# Tuning an antibody Fv against a ketosteroid isomerase homolog

The target is a ketosteroid isomerase homolog from Parafilimonas: MLMAATVNAAFSQNDDKANVLAVERNVADAFSKHSIPTLLAIFTDDATIITPSGQLITKQQLQHRAQPINGLTLSDMQVKIKGNIAIVTGMQTETGKDASGGPYSLKSYFTDVLERKNGAWLITASQATPVQ

The starting heavy chain (HC) and light chain (LC), each numbered sequentially, are: VH: DVQLQESGPSLVKPSQTLSLTCSVTGDSSTSGEWSWIRKFPGNRLEYMGYVLLGGITNYNPSLKSRISITRDTSKNQYYLDLNSVTTEDTATYYCANDYGAYWGQGTLVTVSA VL: DIVLTQSPATLSVTPGNSVSLSCRASQSISRYLHWYQQKSHESPRLLIKYASELESGIPSRFRGRGRGTRFRLSINSVETEDFGMYFCQQGLKLPLTFGGGTKLEIK

In silico complex, binder last:
Amino acid sequence: MLMAATVNAAFSQNDDKANVLAVERNVADAFSKHSIPTLLAIFTDDATIITPSGQLITKQQLQHRAQPINGLTLSDMQVKIKGNIAIVTGMQTETGKDASGGPYSLKSYFTDVLERKNGAWLITASQATPVQ
Amino acid sequence: DVQLQESGPSLVKPSQTLSLTCSVTGDSSTSGEWSWIRKFPGNRLEYMGYVLLGGITNYNPSLKSRISITRDTSKNQYYLDLNSVTTEDTATYYCANDYGAYWGQGTLVTVSA
Amino acid sequence: DIVLTQSPATLSVTPGNSVSLSCRASQSISRYLHWYQQKSHESPRLLIKYASELESGIPSRFRGRGRGTRFRLSINSVETEDFGMYFCQQGLKLPLTFGGGTKLEIK
């Protein structure tokens, strides 16, 4: 297989912002659909994740979630491209059912750091902080 | 509602490349996962791989470097290319998306001299 | 690869009776087991996701249960439209894999 062309040009930065936003949509979609293989594909092997509850976890620990969330949406995203690193900030809204069966909604600000690997953008660090 | 339709040749000669297109209509533009599955004679299903928004792919290792799945979001289409086919690649090929929620009708591809 | 073994290979039933289909995984897949139905000349149809979550539009006579390596699909009061093939699929580890299927046929 030929490697993807690694040509870096001024026009690639606009494509980079679109691709980085696409990765964030993949995250929201994979969480909402409970797709572990897709989630693992989006993060680098050494990625670190800080959950809204303050847990520091690896991507492999995502495989052991006891209860999936019912929905995850992202909004207000801002993207900064810095060569092979991208920084995304935004708002995420997690929805589901609490212990009593009632609906809940949890808003968090998030920061994701992505790195370009083999022609694709992957998340290498993620942190979400609940909005009070 | 989402509809998927496979298109491409129904007969391919050994050693050639099998190329299929999946056209997606309806409210699926935000789905992150677009996949190909095939069903061999004898009812064995094989997950071939997927492509995500932004180009991330994952392929079944049994297909090694023969497979490529690509996407054209402007056309709402995605593609399967399977190189160097043999008669063992004869199967009904399905496109699917949204983690198996939507499937095409399937297209039988026969690999024969 | 994670092997899914479905049993029985064929299950004959009179409409109105209930059945249970088995899927066993070669290693733990937690709850990441999905069930598909495929009738003759049709595409697979997702019935149950994540062992027990009924897909939208699927009749409540279908019920999934299990965790780890042992899973079952139950159909209460089988209807004539239920005859066909049933496949389990694991969604935890790549490559994603399917079971060999159980054929549900009229007795």

Every structure and binding effect described here is computed rather than measured.

## 1. LC Tyr50 to leucine

Problem: LC Tyr50, in CDR-L2, rests against target Lys33 and His34 and hydrogen-bonds to their backbone. Does leucine in its place raise predicted binding?

Solution: It does, and the substitution is kept. Leucine retains only the His34 contact, which suggests that compact hydrophobic packing matters more here than those hydrogen bonds.

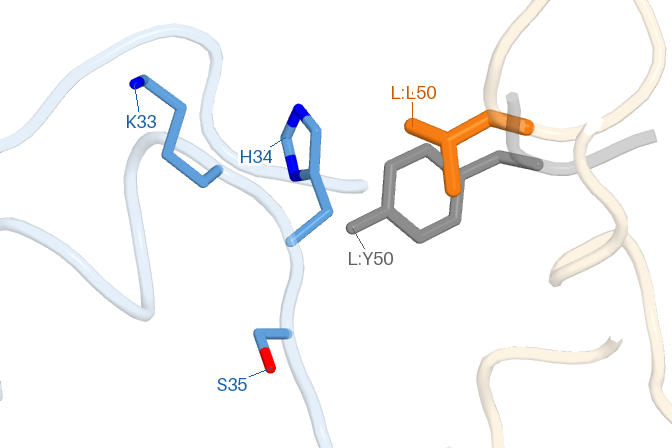
Leucine (orange) in place of LC Tyr50 (gray), with target Lys33, His34 and Ser35 in blue. These views use one predicted model apiece and draw its polar contacts as dashes; the description keeps to bonds found in a majority of the models.

## 2. HC Ser31 to glycine

Problem: HC Ser31, in CDR-H1, grazes target Asp29. Is a variant with glycine in its place likely to gain or lose affinity?

Solution: Likely neither, so serine stays. Glycine also grazes Asp29, while HC Tyr99 loses its packing there. The serine side chain seems to contribute little.

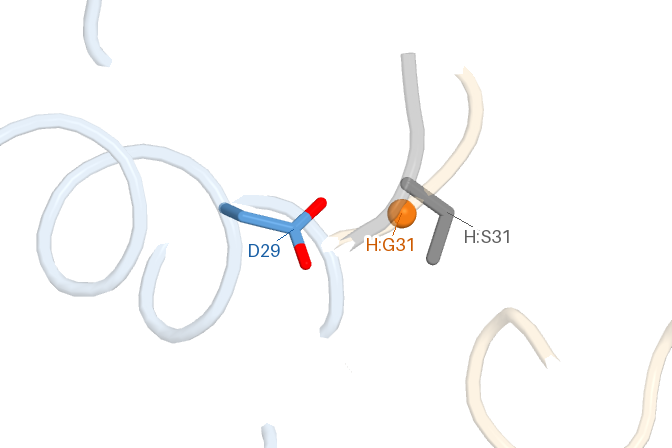
Glycine in place of HC Ser31, with target Asp29.

## 3. HC Gly55 to histidine

Problem: HC Gly55, in CDR-H2, has no consistent target contact. With histidine in its place, is the variant predicted to hold on as well as before?

Solution: No, far less well, and glycine stays. The variant cannot be placed reliably on the target, so contacts offer no explanation.

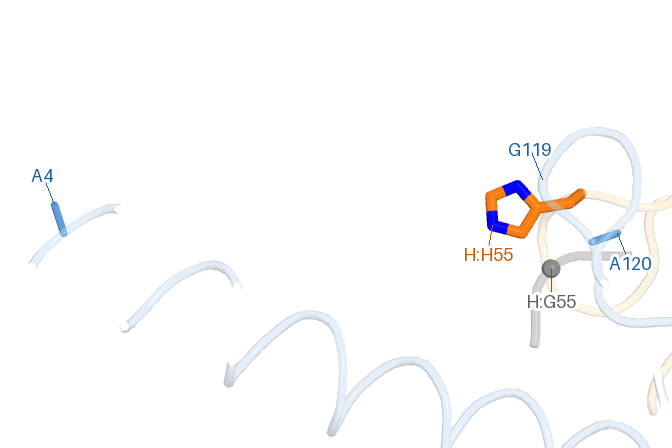
Histidine in place of HC Gly55, with target Ala4, Gly119 and Ala120.

## 4. LC Tyr32 to phenylalanine

Problem: LC Tyr32, in CDR-L1, leans on target Ile36. Is phenylalanine in its place expected to increase affinity?

Solution: No change is expected, and tyrosine stays. Phenylalanine also meets Ile36, so the ring probably serves this hydrophobic contact without needing the hydroxyl.

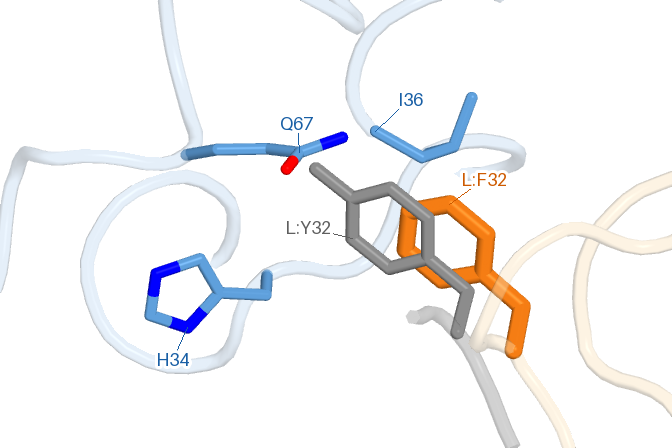
Phenylalanine in place of LC Tyr32, with target His34, Ile36 and Gln67.

## 5. LC Gly91 to asparagine

Problem: LC Gly91, in CDR-L3, just brushes target Ile36 and Pro37. Does asparagine in its place raise modelled binding?

Solution: It does, and it joins LC Leu50 in the best design so far. Asparagine lightly touches the target from His34 through Pro37. HC Tyr50 gains a hydrogen bond to target Thr38 and LC Tyr32 reaches target Gln63, though HC Tyr99 loses its bond to target Asp29. The added side chain may help by reseating both chains.

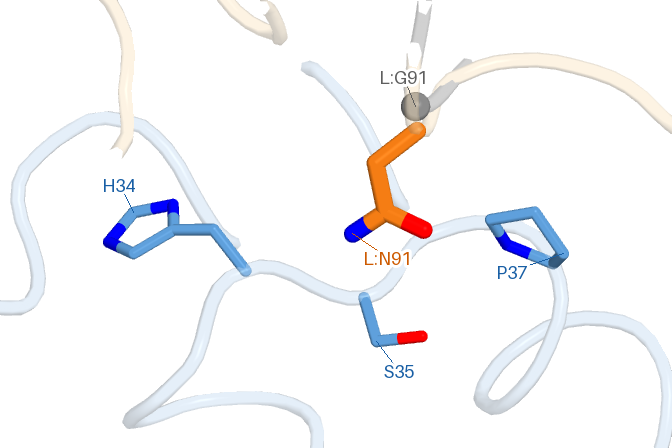
Asparagine in place of LC Gly91, with target His34, Ser35 and Pro37.

## 6. HC Gly32 to tyrosine

Problem: HC Gly32, in CDR-H1, makes no lasting target contact at this stage. Is a variant with tyrosine in its place likely to gain or lose affinity?

Solution: Likely to lose it, so glycine stays. Tyrosine packs against target Lys33 and some contacts form elsewhere, but hydrogen bonds from HC Ser31 to target Asp29 and from HC Tyr50 to target Thr38 disappear. The bulky ring may displace its neighbours.

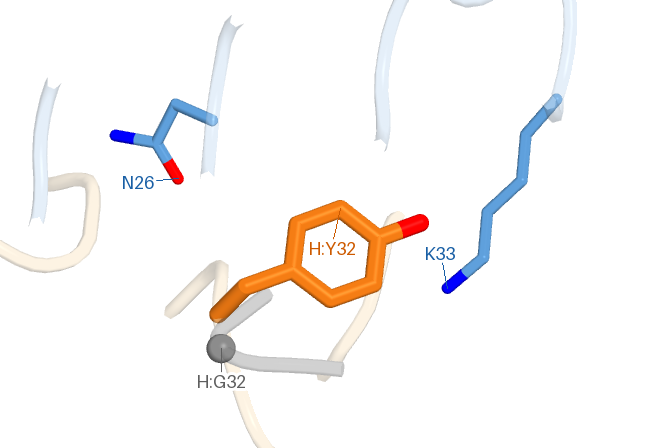
Tyrosine in place of HC Gly32, with target Asn26 and Lys33.

## 7. HC Tyr99 to histidine

Problem: HC Tyr99, in CDR-H3, lies against target Lys33 and Ser35. With histidine in its place, does the modelled variant hold on as well?

Solution: No, its predicted hold is far weaker, and tyrosine stays. Histidine keeps both contacts, adds target Thr38 and hydrogen-bonds to target Asp29 and Ser35. However, HC Tyr50 loses its bond to Thr38, and LC Tyr32 loses packing against target His34 and Gln63. The local gains apparently cannot offset disruption elsewhere.

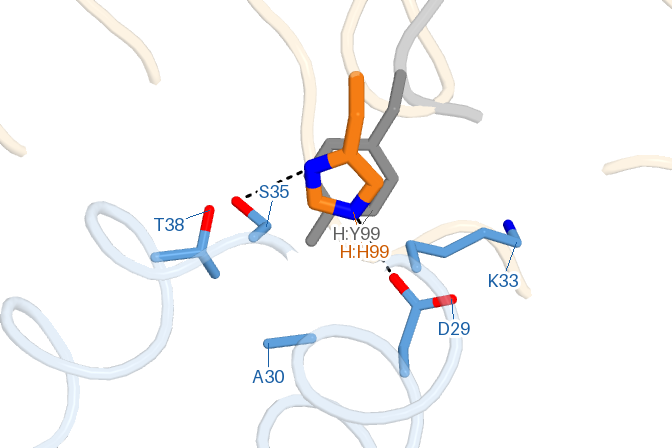
Histidine in place of HC Tyr99, with target Asp29, Ala30, Lys33, Ser35 and Thr38.

## 8. HC Gly55 to arginine

Problem: HC Gly55 still has no regular partner on the target. Is arginine in its place expected to increase affinity?

Solution: No, a large decrease is expected, and glycine stays. As with histidine, no dependable bound structure emerges. Perhaps this loop needs glycine's backbone freedom or lacks room for a large side chain.

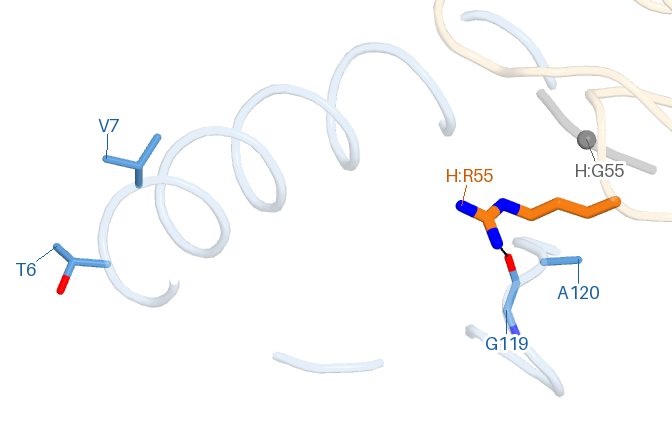
Arginine in place of HC Gly55, with target Thr6, Val7, Gly119 and Ala120.

## 9. LC Tyr32 to histidine

Problem: LC Tyr32 now contacts target His34, Ile36 and Gln63. Does histidine in its place raise computed binding?

Solution: It doesn't; it lowers it, so tyrosine stays. Histidine keeps only Ile36. Since phenylalanine is tolerated in an earlier design, the position probably prefers a larger, less polar ring than histidine's.

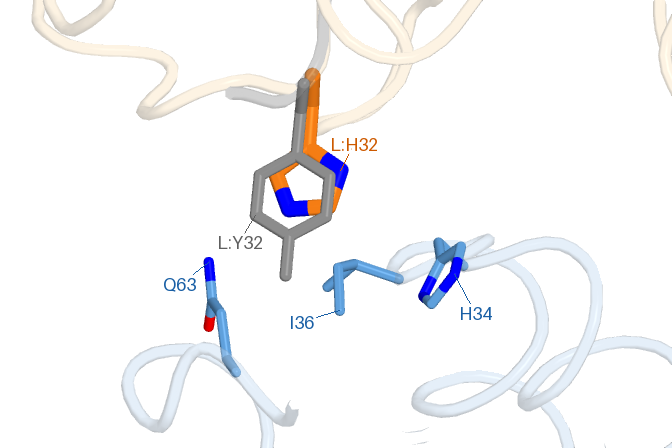
Histidine in place of LC Tyr32, with target His34, Ile36 and Gln63.

## 10. LC Ser30 to glycine

Problem: LC Ser30, in CDR-L1, skims target Gln63. Is a variant with glycine in its place likely to gain or lose affinity?

Solution: Affinity probably holds, and serine stays. Glycine gives up the faint contact, which appears dispensable.

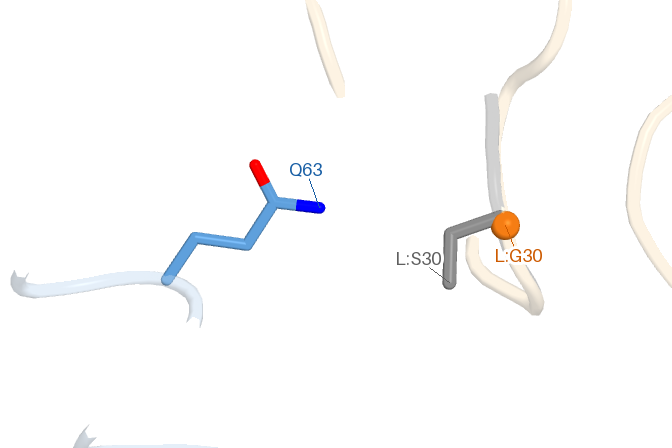
Glycine in place of LC Ser30, with target Gln63.

## 11. HC Ser31 to isoleucine

Problem: In the best design so far, HC Ser31 hydrogen-bonds to target Asp29. With isoleucine in its place, is the variant predicted to hold on as well?

Solution: Yes, and even better, so the substitution is kept. Isoleucine only brushes target Lys33, but that lysine gains a hydrogen bond with the HC Thr30 backbone and packing from HC Asp98. HC Tyr99 bonds to target Thr38, while HC Leu52 and HC Leu53 shed some packing. Because glycine here brings no gain in an earlier design, the branched bulk may be what helps, shifting the loop toward Lys33.

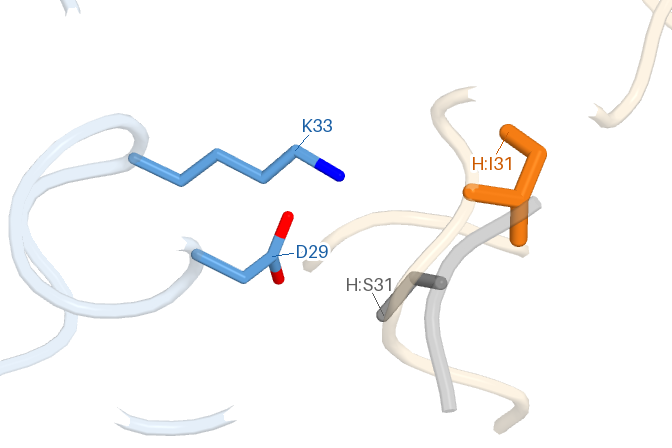
Isoleucine in place of HC Ser31, with target Asp29 and Lys33.

## 12. HC Gly32 to tyrosine beside HC Ile31

Problem: HC Gly32 now lightly touches target Asn26, Asp29 and Lys33. Is tyrosine in its place expected to increase affinity in this setting?

Solution: No, a large decrease is expected, and glycine stays. Tyrosine settles against target Arg25 and Asp29, and CDR-H2 regains packing. But HC Thr30 loses its bond to Lys33, and HC Tyr50 and HC Tyr99 lose theirs to target Thr38. Again, bulk seems to cost useful hydrogen bonds.

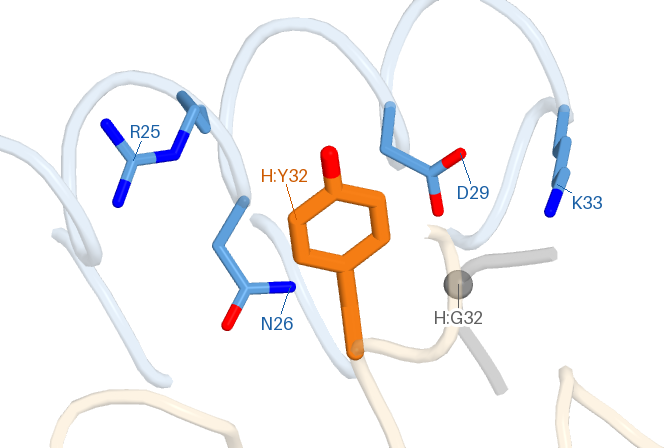
Tyrosine in place of HC Gly32, with target Arg25, Asn26, Asp29 and Lys33.

## 13. HC Tyr99 to histidine with HC Ile31 present

Problem: HC Tyr99 now bonds to target Thr38 while packing against target Lys33 and Ser35. Does histidine in its place raise predicted binding?

Solution: It doesn't; it lowers it sharply, so tyrosine stays. Histidine retains only Lys33, and HC Asp98 stops packing against that lysine, though CDR-H2 gains contacts. In both settings, the smaller ring seems unable to support the surrounding interface.

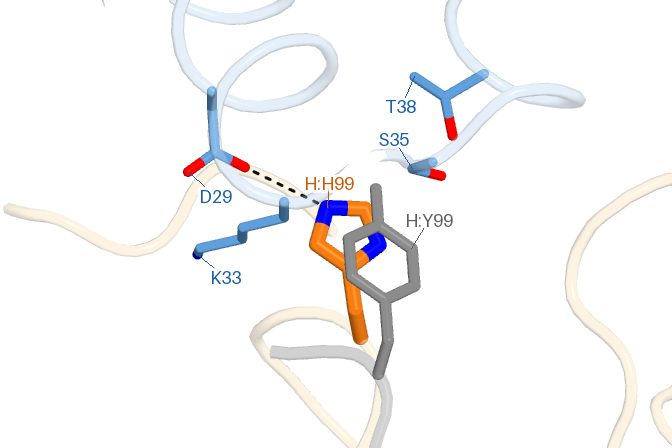
Histidine in place of HC Tyr99, with target Asp29, Lys33, Ser35 and Thr38.

## 14. LC Arg31 to lysine

Problem: LC Arg31, in CDR-L1, hydrogen-bonds to the backbone of target Gln67. Is a variant with lysine in its place likely to gain or lose affinity?

Solution: Likely neither, and arginine stays. Lysine packs against Gln67 instead, so either long, positively charged side chain seems adequate.

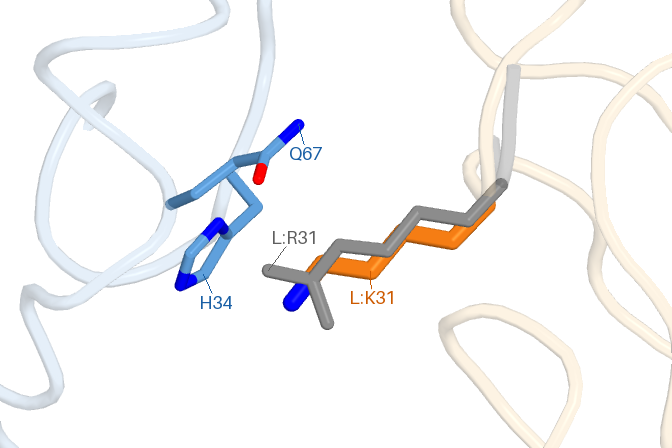
Lysine in place of LC Arg31, with target His34 and Gln67.

## What this target wants from a binder

The best design overall carries LC Leu50, LC Asn91 and HC Ile31. Its interface is modelled with confidence, and its predicted binding is far better than the starting design's.

Its sequence is: VH: DVQLQESGPSLVKPSQTLSLTCSVTGDSSTIGEWSWIRKFPGNRLEYMGYVLLGGITNYNPSLKSRISITRDTSKNQYYLDLNSVTTEDTATYYCANDYGAYWGQGTLVTVSA VL: DIVLTQSPATLSVTPGNSVSLSCRASQSISRYLHWYQQKSHESPRLLIKLASELESGIPSRFRGRGRGTRFRLSINSVETEDFGMYFCQQNLKLPLTFGGGTKLEIK

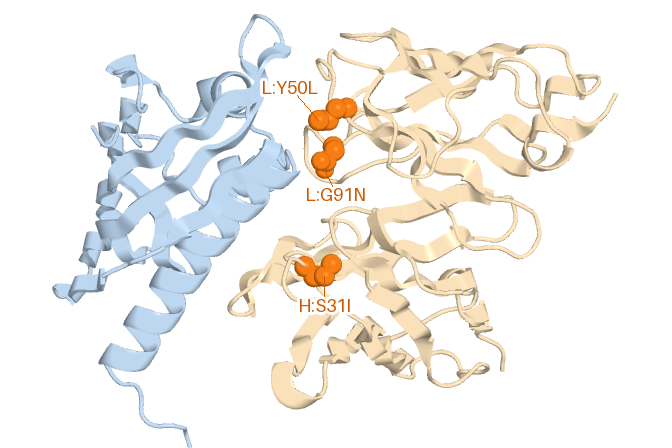
The final complex, with the target pale blue, the binder pale orange and the substituted side chains as orange spheres.

The predictions favor a binder that surrounds the target's His34–Ser35 loop and the flanking helices. Target Lys33 takes a salt bridge from acidic HC Asp98, a backbone hydrogen bond from HC Thr30 and aromatic packing from HC Tyr99. HC Tyr50 and HC Tyr99 bond to target Thr38, while HC Leu52 and the HC Leu53 backbone engage target Asn26.

On the light chain, they favor compact, hydrophobic LC Leu50 against target His34 and polar LC Asn91, which bonds to that histidine's backbone in the final model. LC position 32 suits a six-membered aromatic ring on target Ile36, with LC Leu92 and LC Leu94 covering target Ile36 and Pro37.

They also favor isoleucine at HC position 31 and glycine at HC positions 32 and 55. They disfavor bulky replacements for those glycines, and histidine in place of HC Tyr99 or LC Tyr32. New contacts appear to be a poor trade when they disturb the network around target Lys33 and Thr38.